# A helical minibinder against a Saprospiraceae ABC transporter ATPase

## The starting design and how it sat

The target was an ABC transporter ATPase from a Saprospiraceae bacterium, possibly a single domain of the protein.

Target sequence: MKFKDLEGFAPDSKVWVFVANRKLINSEVEKIRQRLKDFCVKWVSHSDKLKAEGFVVDDVLILLAVDNKMYSASGCSIDSAMRFIQELEREFNVELLDRQNFAYVSEGKSELVRKSDLRQKMSNGEISGSTLFYNPLVSNFQELQSDFLKPMDSFWMKNMV

Starting binder, 63 residues: MKLKDVLFYIFEQSDNLSKEQILSILRKYVKENKATKEEIKDMKEVYKAIGYKDYENFEKKVQ

Backbone model:
Amino acid sequence: MKFKDLEGFAPDSKVWVFVANRKLINSEVEKIRQRLKDFCVKWVSHSDKLKAEGFVVDDVLILLAVDNKMYSASGCSIDSAMRFIQELEREFNVELLDRQNFAYVSEGKSELVRKSDLRQKMSNGEISGSTLFYNPLVSNFQELQSDFLKPMDSFWMKNMV
Amino acid sequence: MKLKDVLFYIFEQSDNLSKEQILSILRKYVKENKATKEEIKDMKEVYKAIGYKDYENFEKKVQ
Repeated sequence: MKFKDLEGFAPDSKVWVFVANRKLINSEVEKIRQRLKDFCVKWVSHSDKLKAEGFVVDDVLILLAVDNKMYSASGCSIDSAMRFIQELEREFNVELLDRQNFAYVSEGKSELVRKSDLRQKMSNGEISGSTLFYNPLVSNFQELQSDFLKPMDSFWMKNMV
Repeated sequence: MKLKDVLFYIFEQSDNLSKEQILSILRKYVKENKATKEEIKDMKEVYKAIGYKDYENFEKKVQ
């Protein structure tokens, strides 16, 4: 997974992953990308403009990144990002904040599983230790580069294998 | 019972278990199995993954 727009971000730049509860359709993805661009252009900390980028990864998750090189996100700027995500939830009738959903790759496509269904998908062979999962716990750019898309048995999700 | 079985149960049932119930389950495992530092790290990762933010002193919480 490559994030070319993050070239030059400090390794400790903050990252947030928001996994959707359903797949987004193409028109929703395009609208959300525009909303992310508009939000990131206006996003500030203590009246200073943050260097930020937003992404829709396939049709399953949103990623926000804020560079730590010049200005850091504040509590107020993090609150505004969470309100922005809540606005997306309301506009598109989608859940992004509930932490109950996980994204993985199956047959070349990104798929979603609710945590309560994970055991069943593992028992029927749809998900295994070799299945690539998006790690929703990545919190900085260094982790995003090294730990974002990994086999289920190679990071903290190994505890469910 | 293996740690994996305990952690998968906690992960799967996290909406139905209170924080104190989760910590109680983990403390029992630590005591009965003399959990290693690596096992406690795995517990911490799952605890964090289900949404708890008070993980700074996690090692003390499960001892």

All structures and binding outcomes described here came from prediction, not from experiment. Below, residues numbered 99 or higher are the target's, and all others are the binder's.

The binder met the target with two helices. On helix 1, F8 lay against the target's L118, R119, M122 and M160, while F11 nestled among F102, K115, W156 and M160. L7 touched N159, E12 formed a salt bridge with R119, and S14 and D15 made hydrogen bonds to K115 and Q100, respectively. On helix 3, E45 and A49 rested against W156, V46 touched N159, and D42 both touched N159 and paired with K158.

A script chose the mutations, and each mutant was built from and compared with the best design so far.

## Helix 3 beside W156

E45V+A49F was computed to be strongly unfavorable. Both original residues had leaned on the target's W156, and with the replacements the binder could no longer be placed reliably. Phenylalanine may have been too bulky for an alanine's space, although the valine could also have contributed.

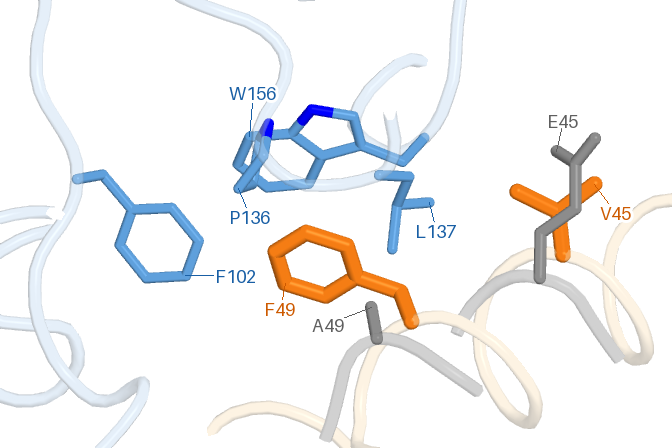
E45V+A49F near the target's F102, P136, L137 and W156, with old side chains in gray, new ones in orange and target residues in blue. Each close-up shows one of several predicted models, with close polar atoms joined by dashes; a bond that most other predictions lack is treated as absent in the text.

## Along helix 1

F8Y+S14A was disfavored by the calculation, and its binding mode was uncertain. Tyrosine added a hydroxyl to a ring that had sat against L118, R119, M122 and M160, while alanine removed the hydroxyl that bonded to K115. Either change could have been responsible.

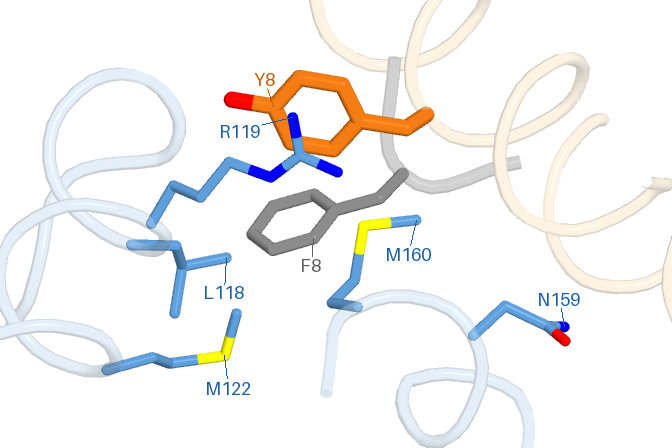
F8Y beside the target's L118, R119, M122, N159 and M160.

F8K was predicted to be beneficial and became the best design so far. The lysine kept contact with M160, but gave up L118 and M122 and brought a positive charge close to R119, so its own contacts did not explain the gain. Changes elsewhere may have mattered: the binder's K4 now reached N159 and its K48 reached L137, although V46 lost touch with N159.

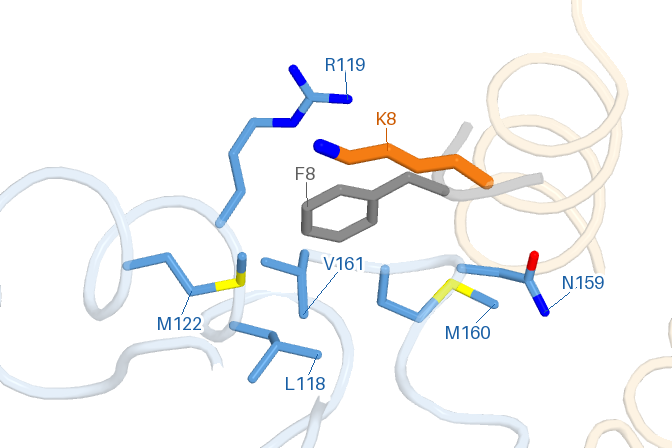
F8K with the target's L118, R119, M122, N159, M160 and V161.

The calculation strongly disfavored K4I. K4 had lain along N159 and V161 and donated a hydrogen bond to the backbone of V161, the last residue of the target sequence. Isoleucine is shorter and has no side-chain donor, which may be why the mutant found no dependable position on the target.

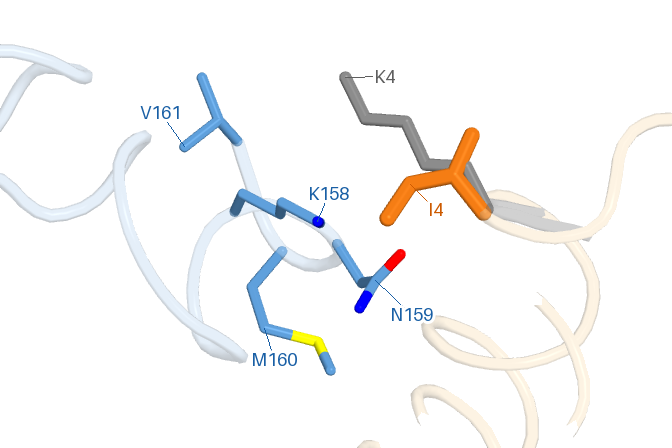
K4I, overlaid on the earlier design's pose, near the target's K158, N159, M160 and V161.

D15T was predicted to be highly deleterious, leaving the placement of the binder unresolved. By then D15 only grazed Q100 and K115, too little contact to account for so large an effect. Its negative charge may have complemented K115, or the β-branched threonine may have suited this end of the helix poorly.

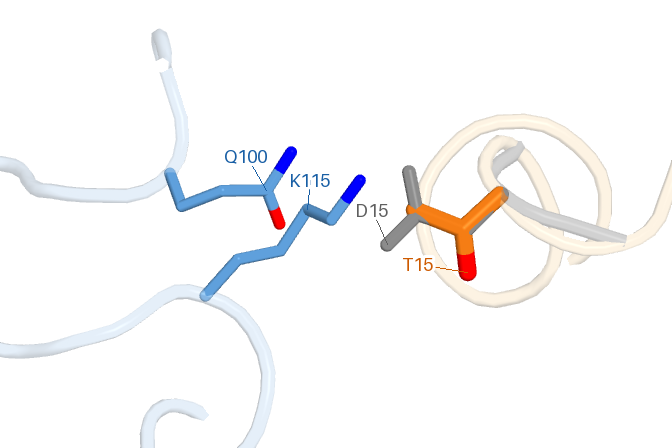
D15T, overlaid on the earlier design's pose, beside the target's Q100 and K115.

## The surfaces around W156 and R119

E45Y was predicted to be neutral and was not kept. The glutamate had touched W156, and the tyrosine touched both W156 and L137. There was evidently room for a ring, but the extra contact brought no computed advantage.

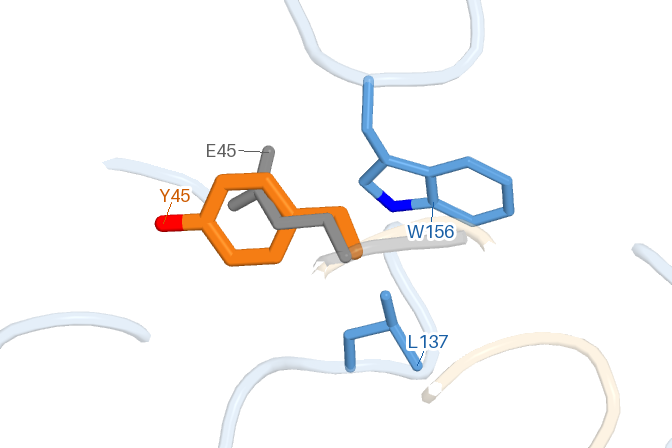
E45Y next to the target's L137 and W156.

The calculation favored E12F+A49V, which became the best design so far. Position 12 traded its salt bridge with R119 for an aromatic ring against K115, L118, R119 and M160, covering some of the surface F8 had once occupied. The long aliphatic stems of lysine and arginine can support a ring much as nonpolar residues do.

On helix 3, V49 retained alanine's contacts with L137 and W156 and added F102. E45 also reached L137 and the like-charge pairing of K8 with R119 disappeared, while V46 lost a contact with M160. Both mutations plausibly improved nonpolar packing, but their shares of the gain could not be separated.

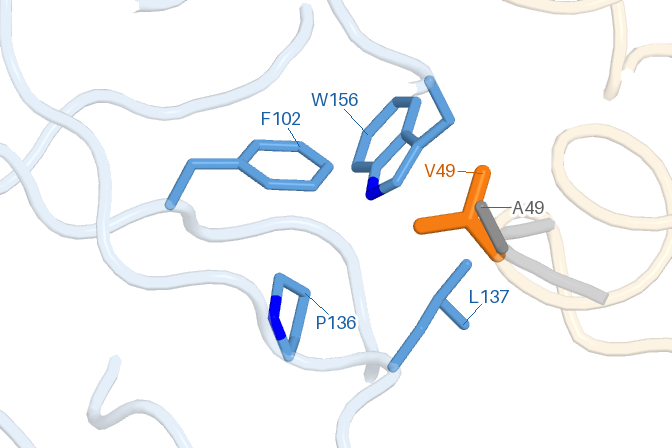
A49V among the target's F102, P136, L137 and W156.

I50L was computed to be neither favorable nor unfavorable, and isoleucine stayed. I50 had no consistent contact with the target, and leucine merely brushed R99 and K115, suggesting a position at the margin of the site.

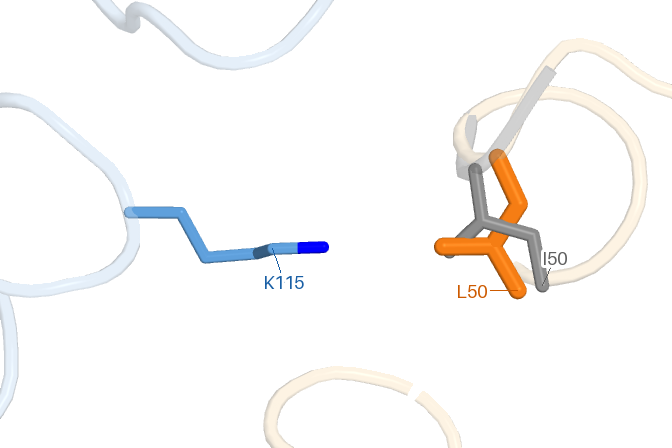
I50L near the target's K115.

E45D was computed to be favorable and was carried forward into the best design so far. Aspartate kept the negative charge and the same contacts with L137 and W156, while nearby D42 gained a hydrogen bond to N159. The shorter side chain may have let helix 3 settle a little differently, though the tolerance for tyrosine argued against simple crowding.

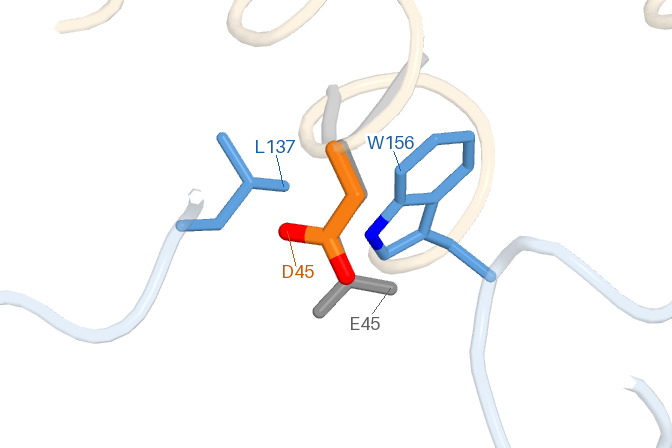
E45D against the target's L137 and W156.

## The periphery and the contact faces of both helices

Q13E+T36S was predicted to be neutral and was set aside. Neither position 13 on helix 1 nor position 36 in a loop engaged the target steadily, before or after, so the added charge and the lost methyl group probably had little to act on.

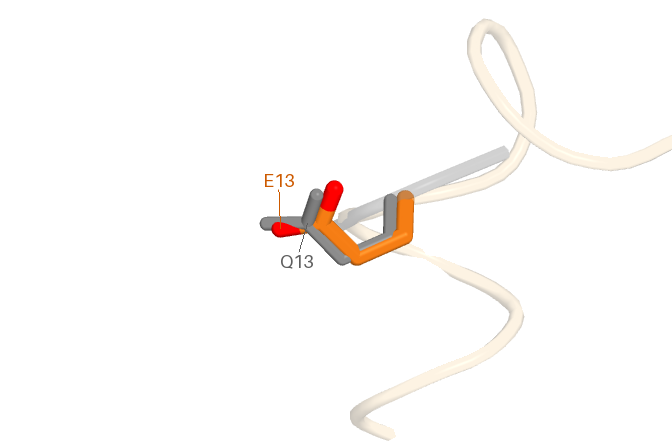
Q13E, with no target residue close enough to be drawn.

V49L was heavily disfavored by the calculation. Leucine still touched L137 and W156, but exchanged F102 for P136. Helix 1 was affected too: F11 lost W156 and picked up L118, and F12 lost K115 and M160. The longer side chain apparently fitted this spot poorly and disturbed the seating of both aromatic residues.

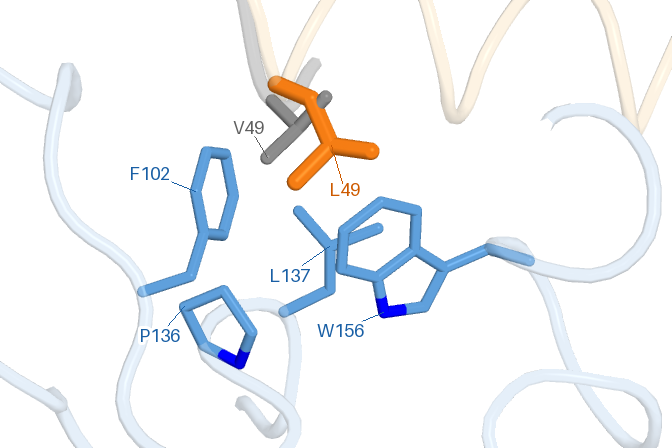
V49L amid the target's F102, P136, L137 and W156.

F12M+D42N was predicted to be severely deleterious, and no trustworthy complex emerged. A flexible methionine replaced the flat ring that had covered K115, L118, R119 and M160. Asparagine could in principle still hydrogen-bond to N159, but lacked the charge for the salt bridge with K158. Both losses were plausible causes.

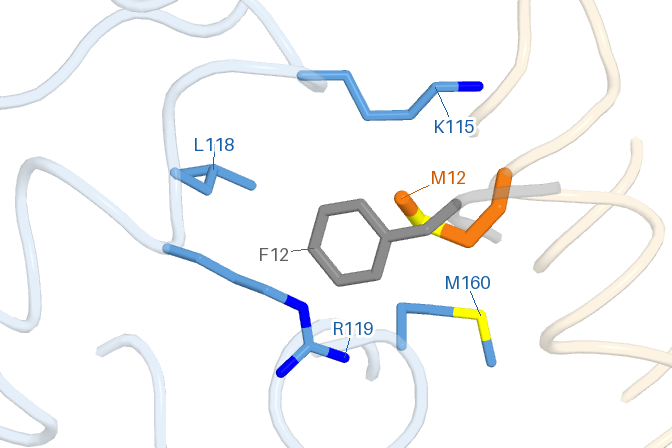
F12M beside the target's K115, L118, R119 and M160.

D42T alone was computed to be unfavorable. Both the salt bridge with K158 and the hydrogen bond to N159 vanished, leaving threonine in only faint contact with N159. This suggested that a small polar group could not stand in for the carboxylate.

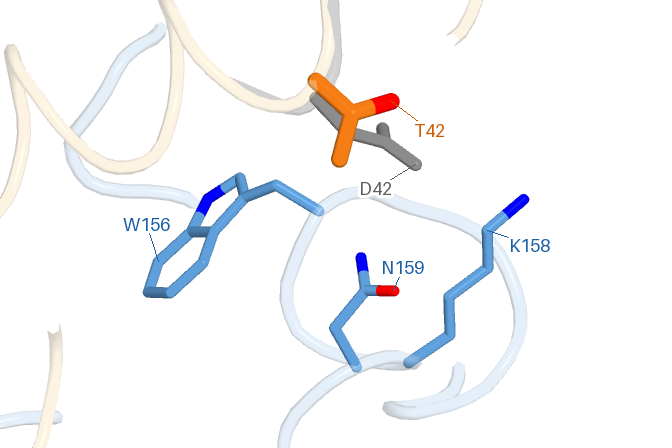
D42T near the target's W156, K158 and N159.

The calculation strongly disfavored V49G. Where valine had sat against F102, L137 and W156, glycine only skimmed R99, L137 and W156. D42 lost its hydrogen bond to N159, and D45 lost L137. A new salt bridge from D15 to K115, and new contacts of F11 with L118 and V46 with M160, did not compensate. Glycine probably left a gap and may also have loosened the helix.

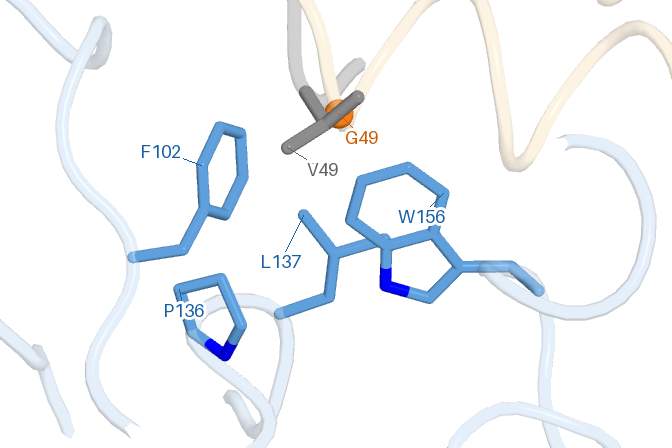
V49G with the target's F102, P136, L137 and W156.

## Helix 1 and the loop after it

L7F+F11Y was computed to be highly unfavorable, and the binder had no well-defined placement. L7 had rested on N159. F11 had been surrounded by F102, K115, W156 and M160, with its backbone hydrogen-bonded to K115. A hydroxyl in that largely nonpolar setting could be costly, as could the extra bulk at position 7, but neither was tested alone.

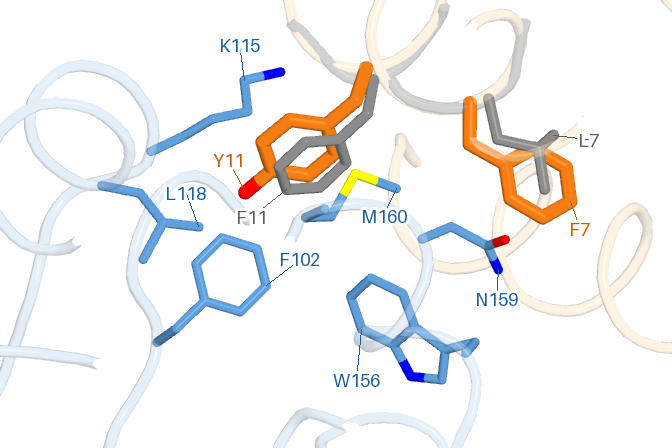
L7F+F11Y, overlaid on the earlier design's pose, with the target's F102, K115, L118, W156, N159 and M160.

S18T was predicted to be neutral, so serine remained. This loop position made no lasting contact with the target in either form, consistent with an added methyl group making little difference.

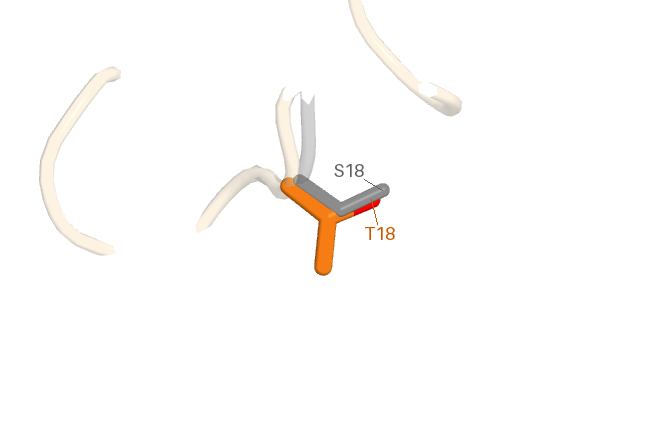
S18T, with no target residue near enough to be shown.

K8E+F12R was predicted to be strongly deleterious. K8 had lain against R119 and M160, whereas E8 formed a salt bridge with R119, touched V161 and made a backbone-to-backbone hydrogen bond with N159. R12, however, kept only R119 of phenylalanine's four partners and set like charges side by side. F11 shifted from W156 to L118, and V46 gained M160 while K4 lost N159. Lost aromatic packing and charge repulsion may have outweighed the new polar bonds, though the two mutations were not separated.

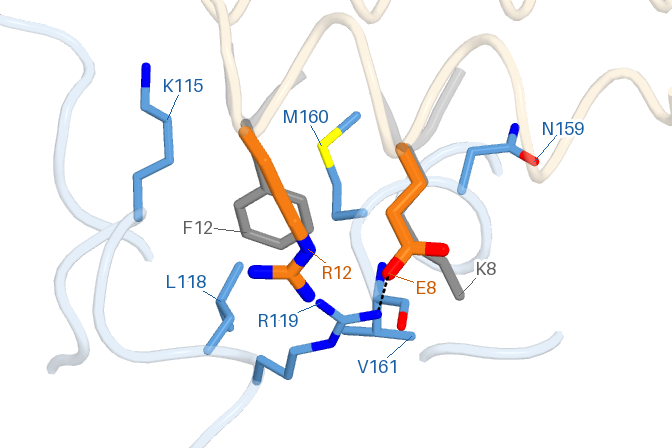
K8E+F12R near the target's K115, L118, R119, N159, M160 and V161.

## The final design and what the target favors

The best design overall carried F8K+E12F+E45D+A49V. The calculation strongly favored it over the starting design, and its interface was predicted with confidence.

Final binder sequence: MKLKDVLKYIFFQSDNLSKEQILSILRKYVKENKATKEEIKDMKDVYKVIGYKDYENFEKKVQ

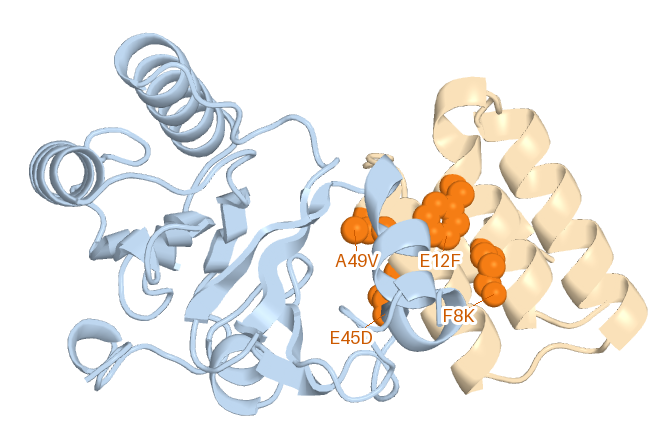
The whole final complex, with the target in pale blue, the binder in pale orange and side chains that differ from the start as orange spheres.

The predictions favor a nonpolar center built from the binder's F11, F12 and V49. The two rings together cover the target's F102, K115, L118, R119, W156 and M160, although the evidence for each came from paired mutations. Position 49, against F102, L137 and W156, appears to need a compact nonpolar side chain: valine was far preferable to either leucine or glycine.

Around that center, the predictions favor aspartate at 42 for K158 and N159, aspartate over glutamate at 45, lysine at 4 near N159, and aspartate at 15 despite its sparse contacts. Lysine was preferred to the original phenylalanine at 8. L7 against N159 and S14 bonded to K115 complete the modelled interface, though neither was changed alone. Positions 13, 18, 36 and 50 tolerated the conservative changes tried.

The changes to avoid, on these predictions, are removing the charges at 4, 15 or 42, lengthening or deleting the side chain at 49, and, less certainly, replacing either phenylalanine. A new salt bridge is not enough reason to accept a mutation, since mutants that gained one while losing central packing were strongly disfavored.